Scientist: The target is dihydroneopterin aldolase from unclassified Nitrosomonadales: MSNYIFLHGLQIKTKIGVPDFEREHYQNLHIDIDIELKKHSPFDSDDIDETLDYAQIEKIIVTIGDNHSYKLLESLGEEIVSTIKRQFAIKAIELKIAKNKILPSTDFVGVILKR

The starting nanobody, numbered sequentially like the target, is: DVQLQESGGGSVQAGGSLTLSCTASGLIVSRNAMGWYRQAPGKERELIATITSGGPAFYKDSVQGRFIITRDNTGDNTKSTVTLQMNRLKPEDTAVYYCNTLDTRTQEETWGQGTRVTVSS

The predicted pose of the binder on its target:
């Protein structure tokens, strides 16, 4: 049995894409992240220091989105996931990064990383 | 093969400052995150500061505002040096400090041998 923390509907603005013209302007990315917590604790407590702070997760994602030179969504996602996994003791992450209306017949295209 | 060389440890009075340095070689600079862990006697190793390949830095709350991690990617994209400026040191900061690299693609980690920091009251 596992508990999760999630952030869904996080939007960031970043420059990303393989063709140079895609990186000339900011693009809006839609991010959903689910984090599976490690089951641990010598006692059960209602203490924020004993749980993962979703505000810190948001800060990591926004900061990385503002400060990178990646062309691929996959590369950006790998940095986000590995930074979170290094910073916090978690069991697993599912990260979805999507671009809106890049293809004529598709609302969203993107990547899902499960780590 | 990634190789790490750490330096800068030592003894200092509370309130003082130290700078740790770590040079990593044999890595792909644009793909490696780097960071500092510490292990106090009788405690588990904990991540205290990390710096991504893109440059952003993240800190544990206990060192936020006192410690500064910076990264210099010199040479031919196969070497990176990180520093940890430790200010307003407290006896609680006494630990062995380890440099670490993470290949963000493969998730492979490399660890330094550690450098001891002692903060006396």
């Amino acid at each position: 049995m596992s508990n999760y923390i999630f952030l869904h509907g996080l939007q960031i603005k970043t420059k990303i894409g393989v063709p140079d013209f895609e990186r000339e302007h900011y693009q809006n990315l839609h991010i959903d992240i689910d984090i599976e917590l490690k089951k641990h604790s010598p006692f059960d407590s209602d203490d924020i220091d004993e749980t993962l702070d979703y505000a810190q997760i948001e800060k990591i994602i926004v900061t990385i989105g503002d400060n990178h030179s990646y062309k691929l969504l996959e590369s950006l996602g790998e940095e986000i996931v590995s930074t979170i996994k290094r910073q916090f003791a978690i069991k697993a992450i599912e990260l979805k990064i999507a671009k809106n209306k890049i293809l004529p017949s598709t609302d969203f295209v993107g990547v899902i990383l499960k780590r | 093969d990634v190789q790490l060389q750490e330096s800068g440890g030592g003894s200092v009075q509370a309130g003082g400052s130290l700078t740790l340095s770590c040079t990593a070689s044999g890595l792909i600079v644009s793909r490696n995150a780097m960071g500092w862990y510490r292990q106090a006697p009788g405690k588990e190793r904990e991540l205290i500061a990390t710096i991504t390949s893109g440059g952003p830095a993240f800190y544990k709350d206990s060192v936020q505002g006192r410690f500064i991690i910076t990264r210099d990617n010199t040479g031919d994209n196969t070497k990176s040096t990180v520093t940890l400026q430790m200010n307003r040191l407290k006896p609680e900061d006494t630990a062995v400090y380890y440099c670490n690299t993470l290949d963000t693609r493969t998730q492979e980690e490399t660890w330094g041998q550690g450098t001891r920091v002692t903060v006396s009251s």

Colleague: All structures and outcomes here are computed, with binding judged from predicted interfaces rather than measured.

Scientist: What does arginine in place of Pro56 do in the nanobody's CDR2?

Colleague: It ranks lower than the starting design. Neither is placed reliably on the target, so contacts cannot explain the difference.

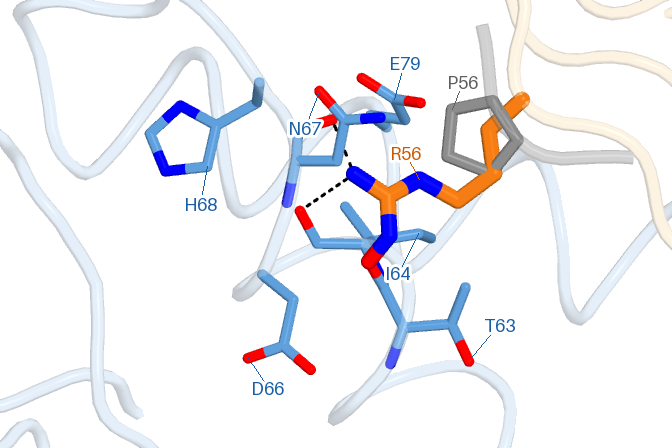
Arginine in place of Pro56 near target Asn67 and Glu79, with the old side chain gray, the new one orange and target residues blue. Throughout, dashed lines are the polar contacts of just the one model drawn; only those that persist from model to model count as bonds in the text.

Scientist: And threonine in place of Phe58, also in CDR2?

Colleague: The predicted effect is negative. The binding position remains uncertain, leaving no contacts to interpret.

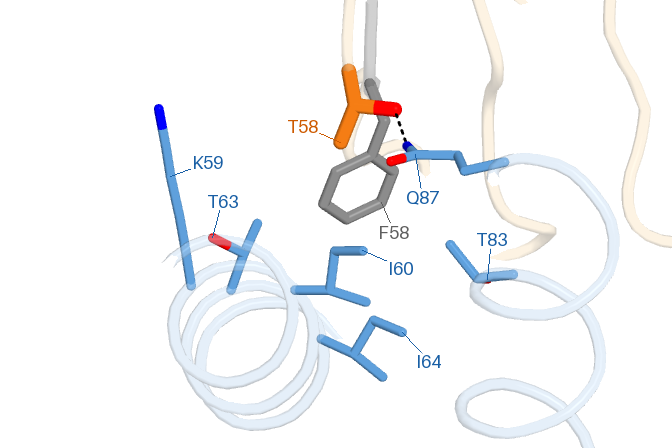
Threonine in place of Phe58, with target Ile60, Ile64 and Thr83.

Scientist: What about asparagine in place of Pro56?

Colleague: This variant ranks higher and becomes the best design so far. A credible binding position emerges, with Asn56 resting against target Ile64 and Asn67 and hydrogen bonding to Glu79 and to Asn67's side chain and backbone. Its small amide can donate and accept hydrogen bonds, which probably suits this polar spot.

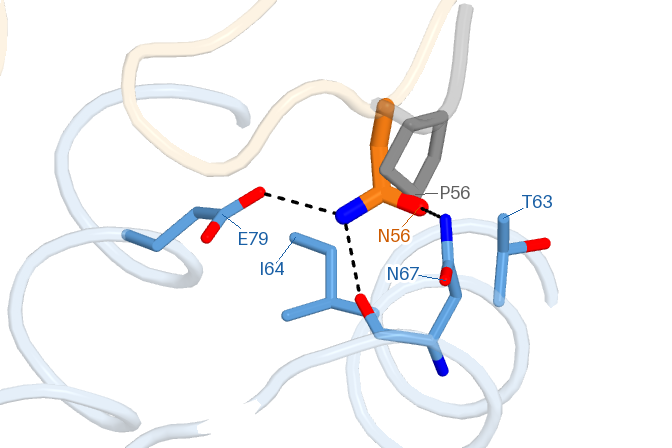
Asparagine in place of Pro56, with target Ile64, Asn67 and Glu79.

Scientist: Building on that, how does leucine in place of Gly35 fare in CDR1?

Colleague: It is expected to reduce affinity. Leucine presses against target Arg86, which glycine only grazes, but the nanobody's Ala33 loses its backbone hydrogen bond to that arginine. Added bulk may displace Arg86.

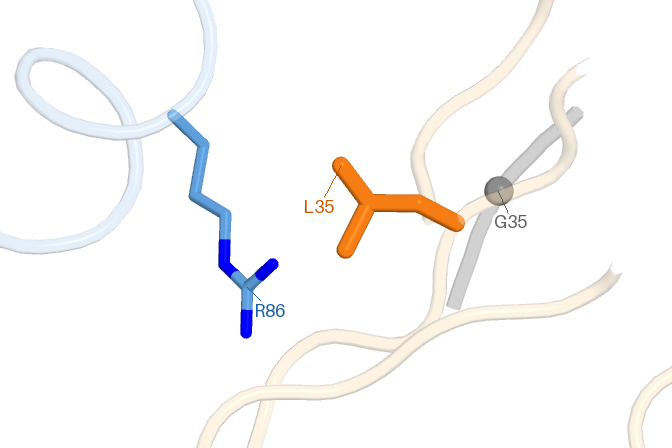
Leucine in place of Gly35, with target Arg86.

Scientist: And serine in place of Phe58?

Colleague: It ranks far lower, and the binding position becomes uncertain again. Phe58 covers target Ile60, Thr63, Ile64, Thr83 and Gln87. Small polar residues, whether serine or threonine, presumably cannot replace a ring on that partly hydrophobic surface.

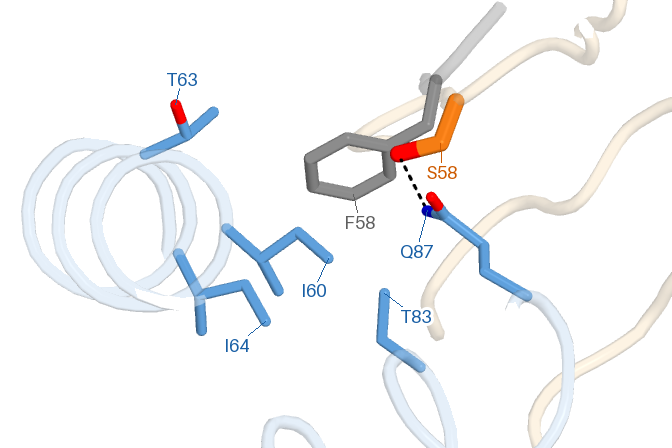
Serine in place of Phe58, with target Ile60, Thr63, Ile64, Thr83 and Gln87.

Scientist: In CDR3, what happens with glycine in place of Asn100?

Colleague: The predicted effect is negative. Asn100 hydrogen bonds to target Arg86 through both side chain and backbone, whereas glycine makes only glancing contact. The nanobody's Arg105 also comes close to target Arg115, possibly adding repulsion.

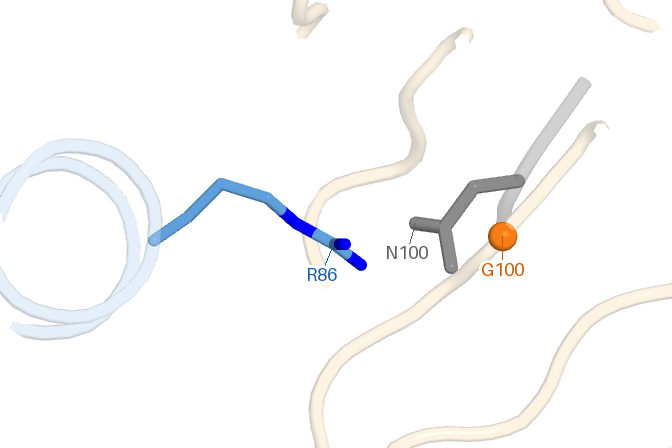
Glycine in place of Asn100, with target Arg86.

Scientist: How about asparagine in place of Gly35?

Colleague: This variant ranks lower. Asparagine lies against target Arg86, but the nanobody's Ala33 and Asn100 each lose a hydrogen bond to it, and Thr52 leaves target Thr83. Polar and nonpolar replacements both disturb Arg86's bonds, suggesting that glycine leaves necessary room.

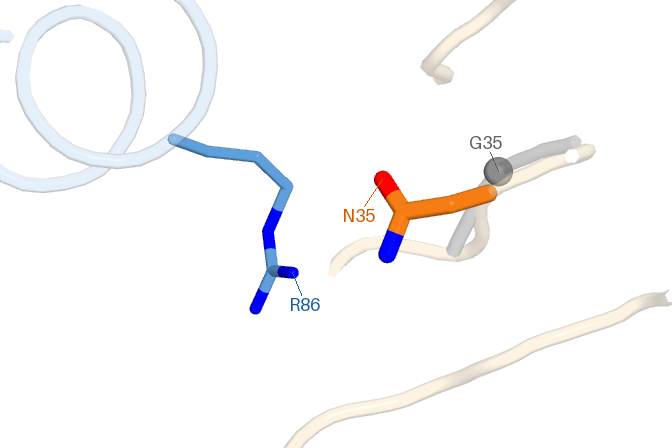
Asparagine in place of Gly35, with target Arg86.

Scientist: What does glutamate in place of Ala33 do in CDR1?

Colleague: The predicted effect is neutral, so alanine stays. Glutamate forms a salt bridge with target Arg86 and a hydrogen bond to Ser82, and the nanobody's Thr50 meets Arg86. However, alanine's backbone bond to Arg86 disappears, as does Thr52's contact with target Thr83. Gains and losses may cancel.

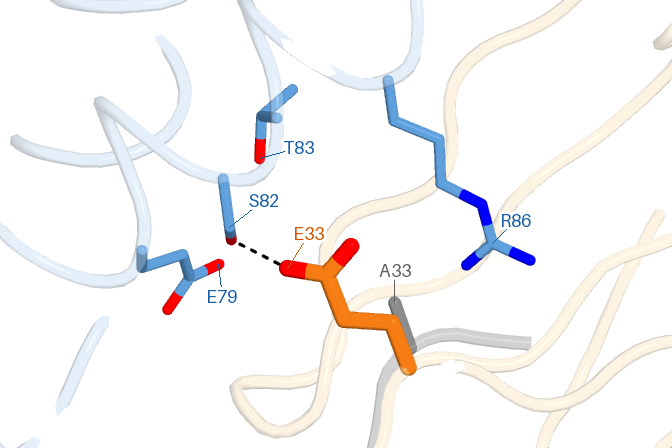
Glutamate in place of Ala33, with target Ser82 and Arg86.

Scientist: And phenylalanine in place of Ser53, in CDR2?

Colleague: It ranks about level and is not kept. Either residue merely brushes target Tyr70, while target Arg86 trades a hydrogen bond with the nanobody's Ala33 backbone for one with Thr50.

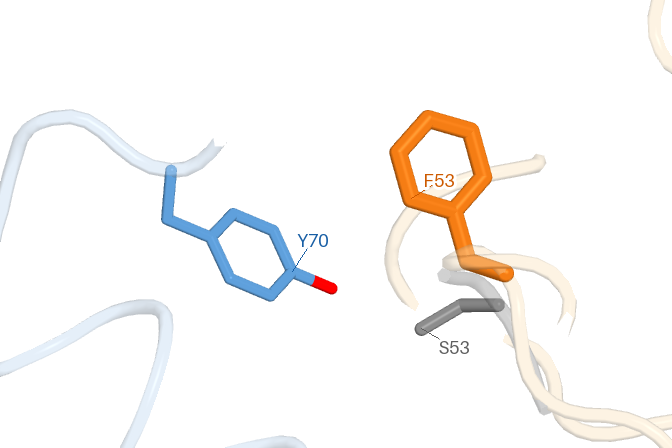
Phenylalanine in place of Ser53, with target Tyr70.

Scientist: What about serine in place of Gly55, in the same loop?

Colleague: Affinity is expected to stay much the same, and glycine remains. Both only skim target Asn67, so the hydroxyl apparently adds little.

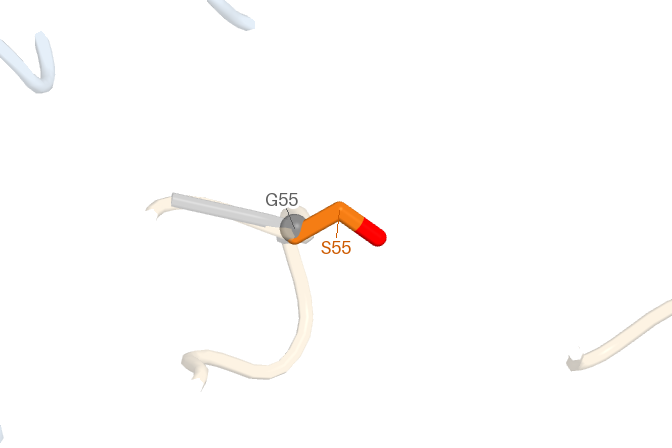
Serine in place of Gly55, with no target residue close enough to draw.

Scientist: How does leucine in place of Asn56 compare?

Colleague: The predicted effect is strongly negative, with no dependable binding position left. Leucine is similar in size but cannot reproduce the amide's hydrogen bonds to target Asn67 and Glu79. Given the arginine result, both polarity and compactness seem to matter.

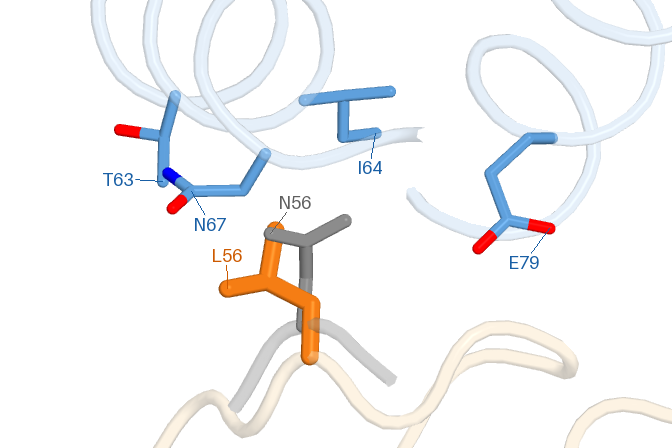
Leucine in place of Asn56, with target Asn67 and Glu79.

Scientist: And leucine in place of Ala33?

Colleague: This substitution is expected to enhance affinity and is carried forward alongside Asn56. Alanine's backbone bond to target Arg86 gives way to leucine nestling against Glu79, Ser82 and Thr83. The nanobody's Thr50 now contacts and hydrogen bonds to Arg86, and Ser30's backbone bonds to target Tyr70. Meanwhile, Thr52 loses its bond to target Glu79 and contact with Thr83, and Asn56 leaves target Ile64. A snug nonpolar fit against the helix plausibly outweighs those losses.

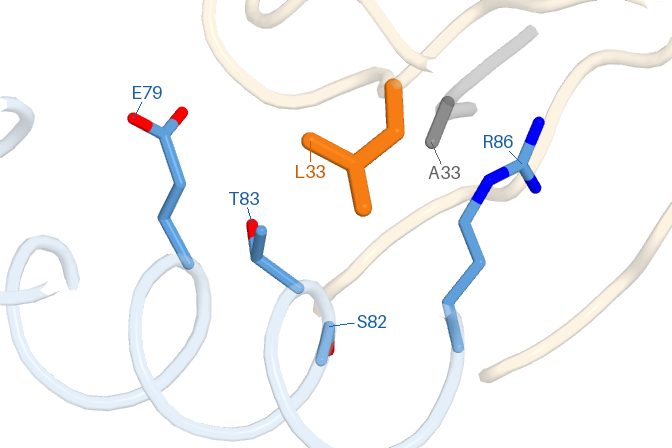
Leucine in place of Ala33, with target Glu79, Ser82, Thr83 and Arg86.

Scientist: Next, what of leucine in place of Thr104, in CDR3?

Colleague: It ranks about the same, so threonine stays. Contact shifts from target Glu78 and Ser82 to Glu79, while the nanobody's Leu33 slips off target Thr83. That looks like an even exchange.

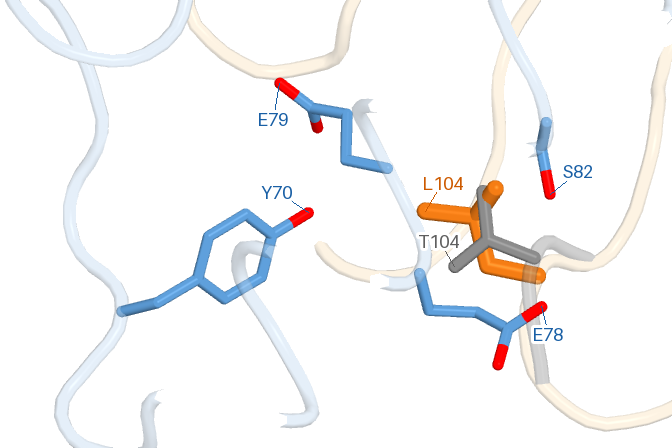
Leucine in place of Thr104, with target Glu78, Glu79 and Ser82.

Scientist: And histidine in place of neighboring Asp103?

Colleague: The predicted effect is positive, making this the best design so far. Neither residue contacts the target consistently, so the cause is unclear. Elsewhere, the backbones of the nanobody's Ser53 and Thr104 gain hydrogen bonds to target Glu79 and Ser82 respectively, and Phe58 gains contact with target Gln87, although Ser30 loses its bond to target Tyr70. Removing a negative charge might ease CDR3's approach to the target's acidic Glu78 and Glu79.

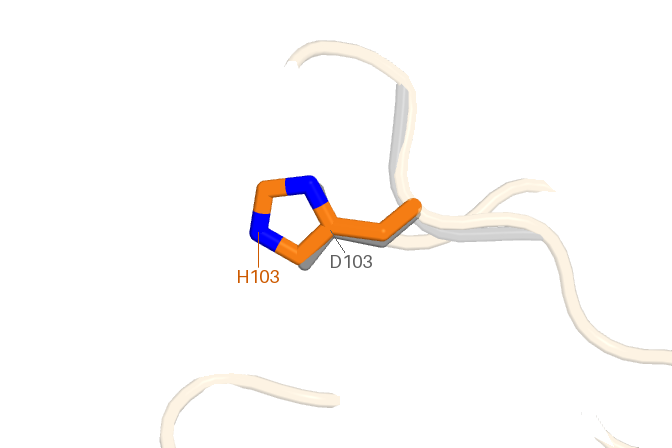
Histidine in place of Asp103, with no target residue close enough to draw.

Scientist: What happens with tyrosine in place of Ser53?

Colleague: It ranks lower. Serine now hydrogen bonds to target Tyr70 and Glu79, whereas tyrosine holds no lasting contact. The nanobody's Leu33 and Thr104 also leave Glu79, and Thr52 leaves target Ile64, despite new contacts from Leu33 and Asn56. A ring here was perhaps tolerable earlier because serine had no such bonds to lose.

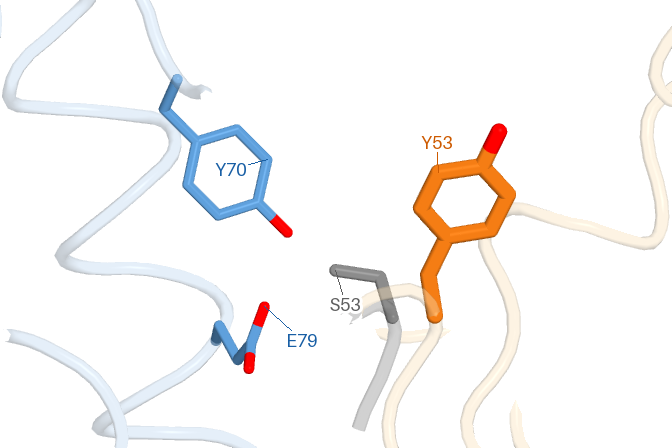
Tyrosine in place of Ser53, with target Tyr70 and Glu79.

Scientist: How about phenylalanine in place of Leu102, in CDR3?

Colleague: It is expected to reduce affinity. The ring leans on target Ser82 and Arg86, which leucine scarcely reaches, but the nanobody's Thr50 loses its hold on Arg86 and Phe58 leaves target Gln87. Crowding around Arg86 again seems costly.

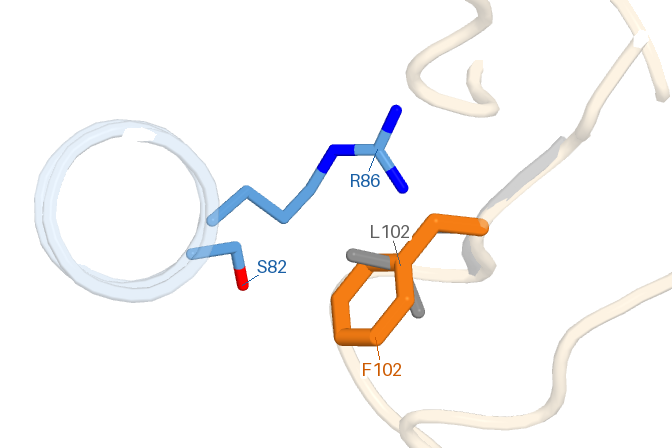
Phenylalanine in place of Leu102, with target Ser82 and Arg86.

Scientist: And tyrosine in place of Leu33?

Colleague: This variant ranks far lower. Tyrosine retains leucine's contacts with target Ser82 and Thr83, reaches Arg86, and hydrogen bonds to Thr83 and Glu79's backbone. The nanobody's Asn56 and Leu102 gain contacts too. Yet Ser53 loses its bonds to target Glu79, and Thr52 leaves target Ile64, suggesting that the larger ring pushes CDR2 out of position.

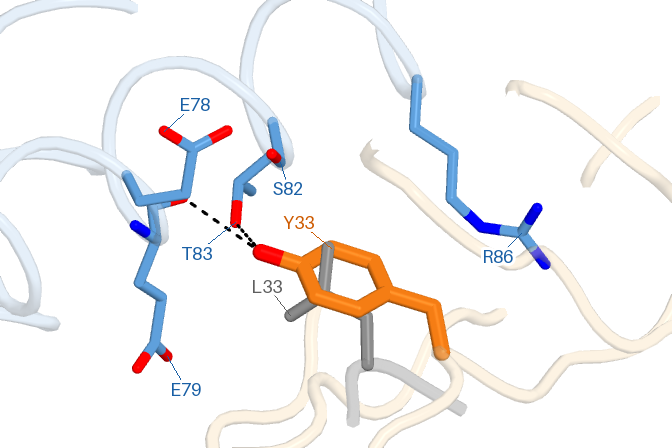
Tyrosine in place of Leu33, with target Glu79, Ser82, Thr83 and Arg86.

Scientist: Which design comes out best overall?

Colleague: The one combining Leu33, Asn56 and His103. It ranks far higher than the start, and its predicted interface is moderately confident: DVQLQESGGGSVQAGGSLTLSCTASGLIVSRNLMGWYRQAPGKERELIATITSGGNAFYKDSVQGRFIITRDNTGDNTKSTVTLQMNRLKPEDTAVYYCNTLHTRTQEETWGQGTRVTVSS

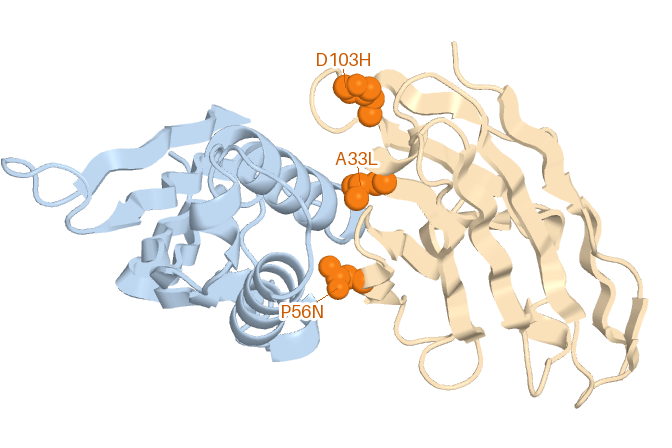
The final complex, with the target pale blue, the nanobody pale orange and side chains that differ from the start as orange spheres.

Scientist: So what does this target want from a binder?

Colleague: On its largely helical site, the predictions favor an aromatic ring at nanobody position 58, covering target Ile60, Ile64 and their neighbors, and a medium nonpolar side chain at 33, against target Glu79, Ser82 and Thr83. They favor compact hydrogen bonders around these: Asn56 for target Asn67, Ser53 for target Tyr70 and Glu79, and Thr50 and Asn100 for target Arg86. Histidine is preferred to aspartate at 103, apparently indirectly.

The predictions argue against small polar residues at 58, leucine or arginine at 56, glycine at 100, tyrosine at 33 or 53, and extra bulk at 35 or 102. An added contact tends not to help when it costs neighboring hydrogen bonds to the target's Glu79 or Arg86.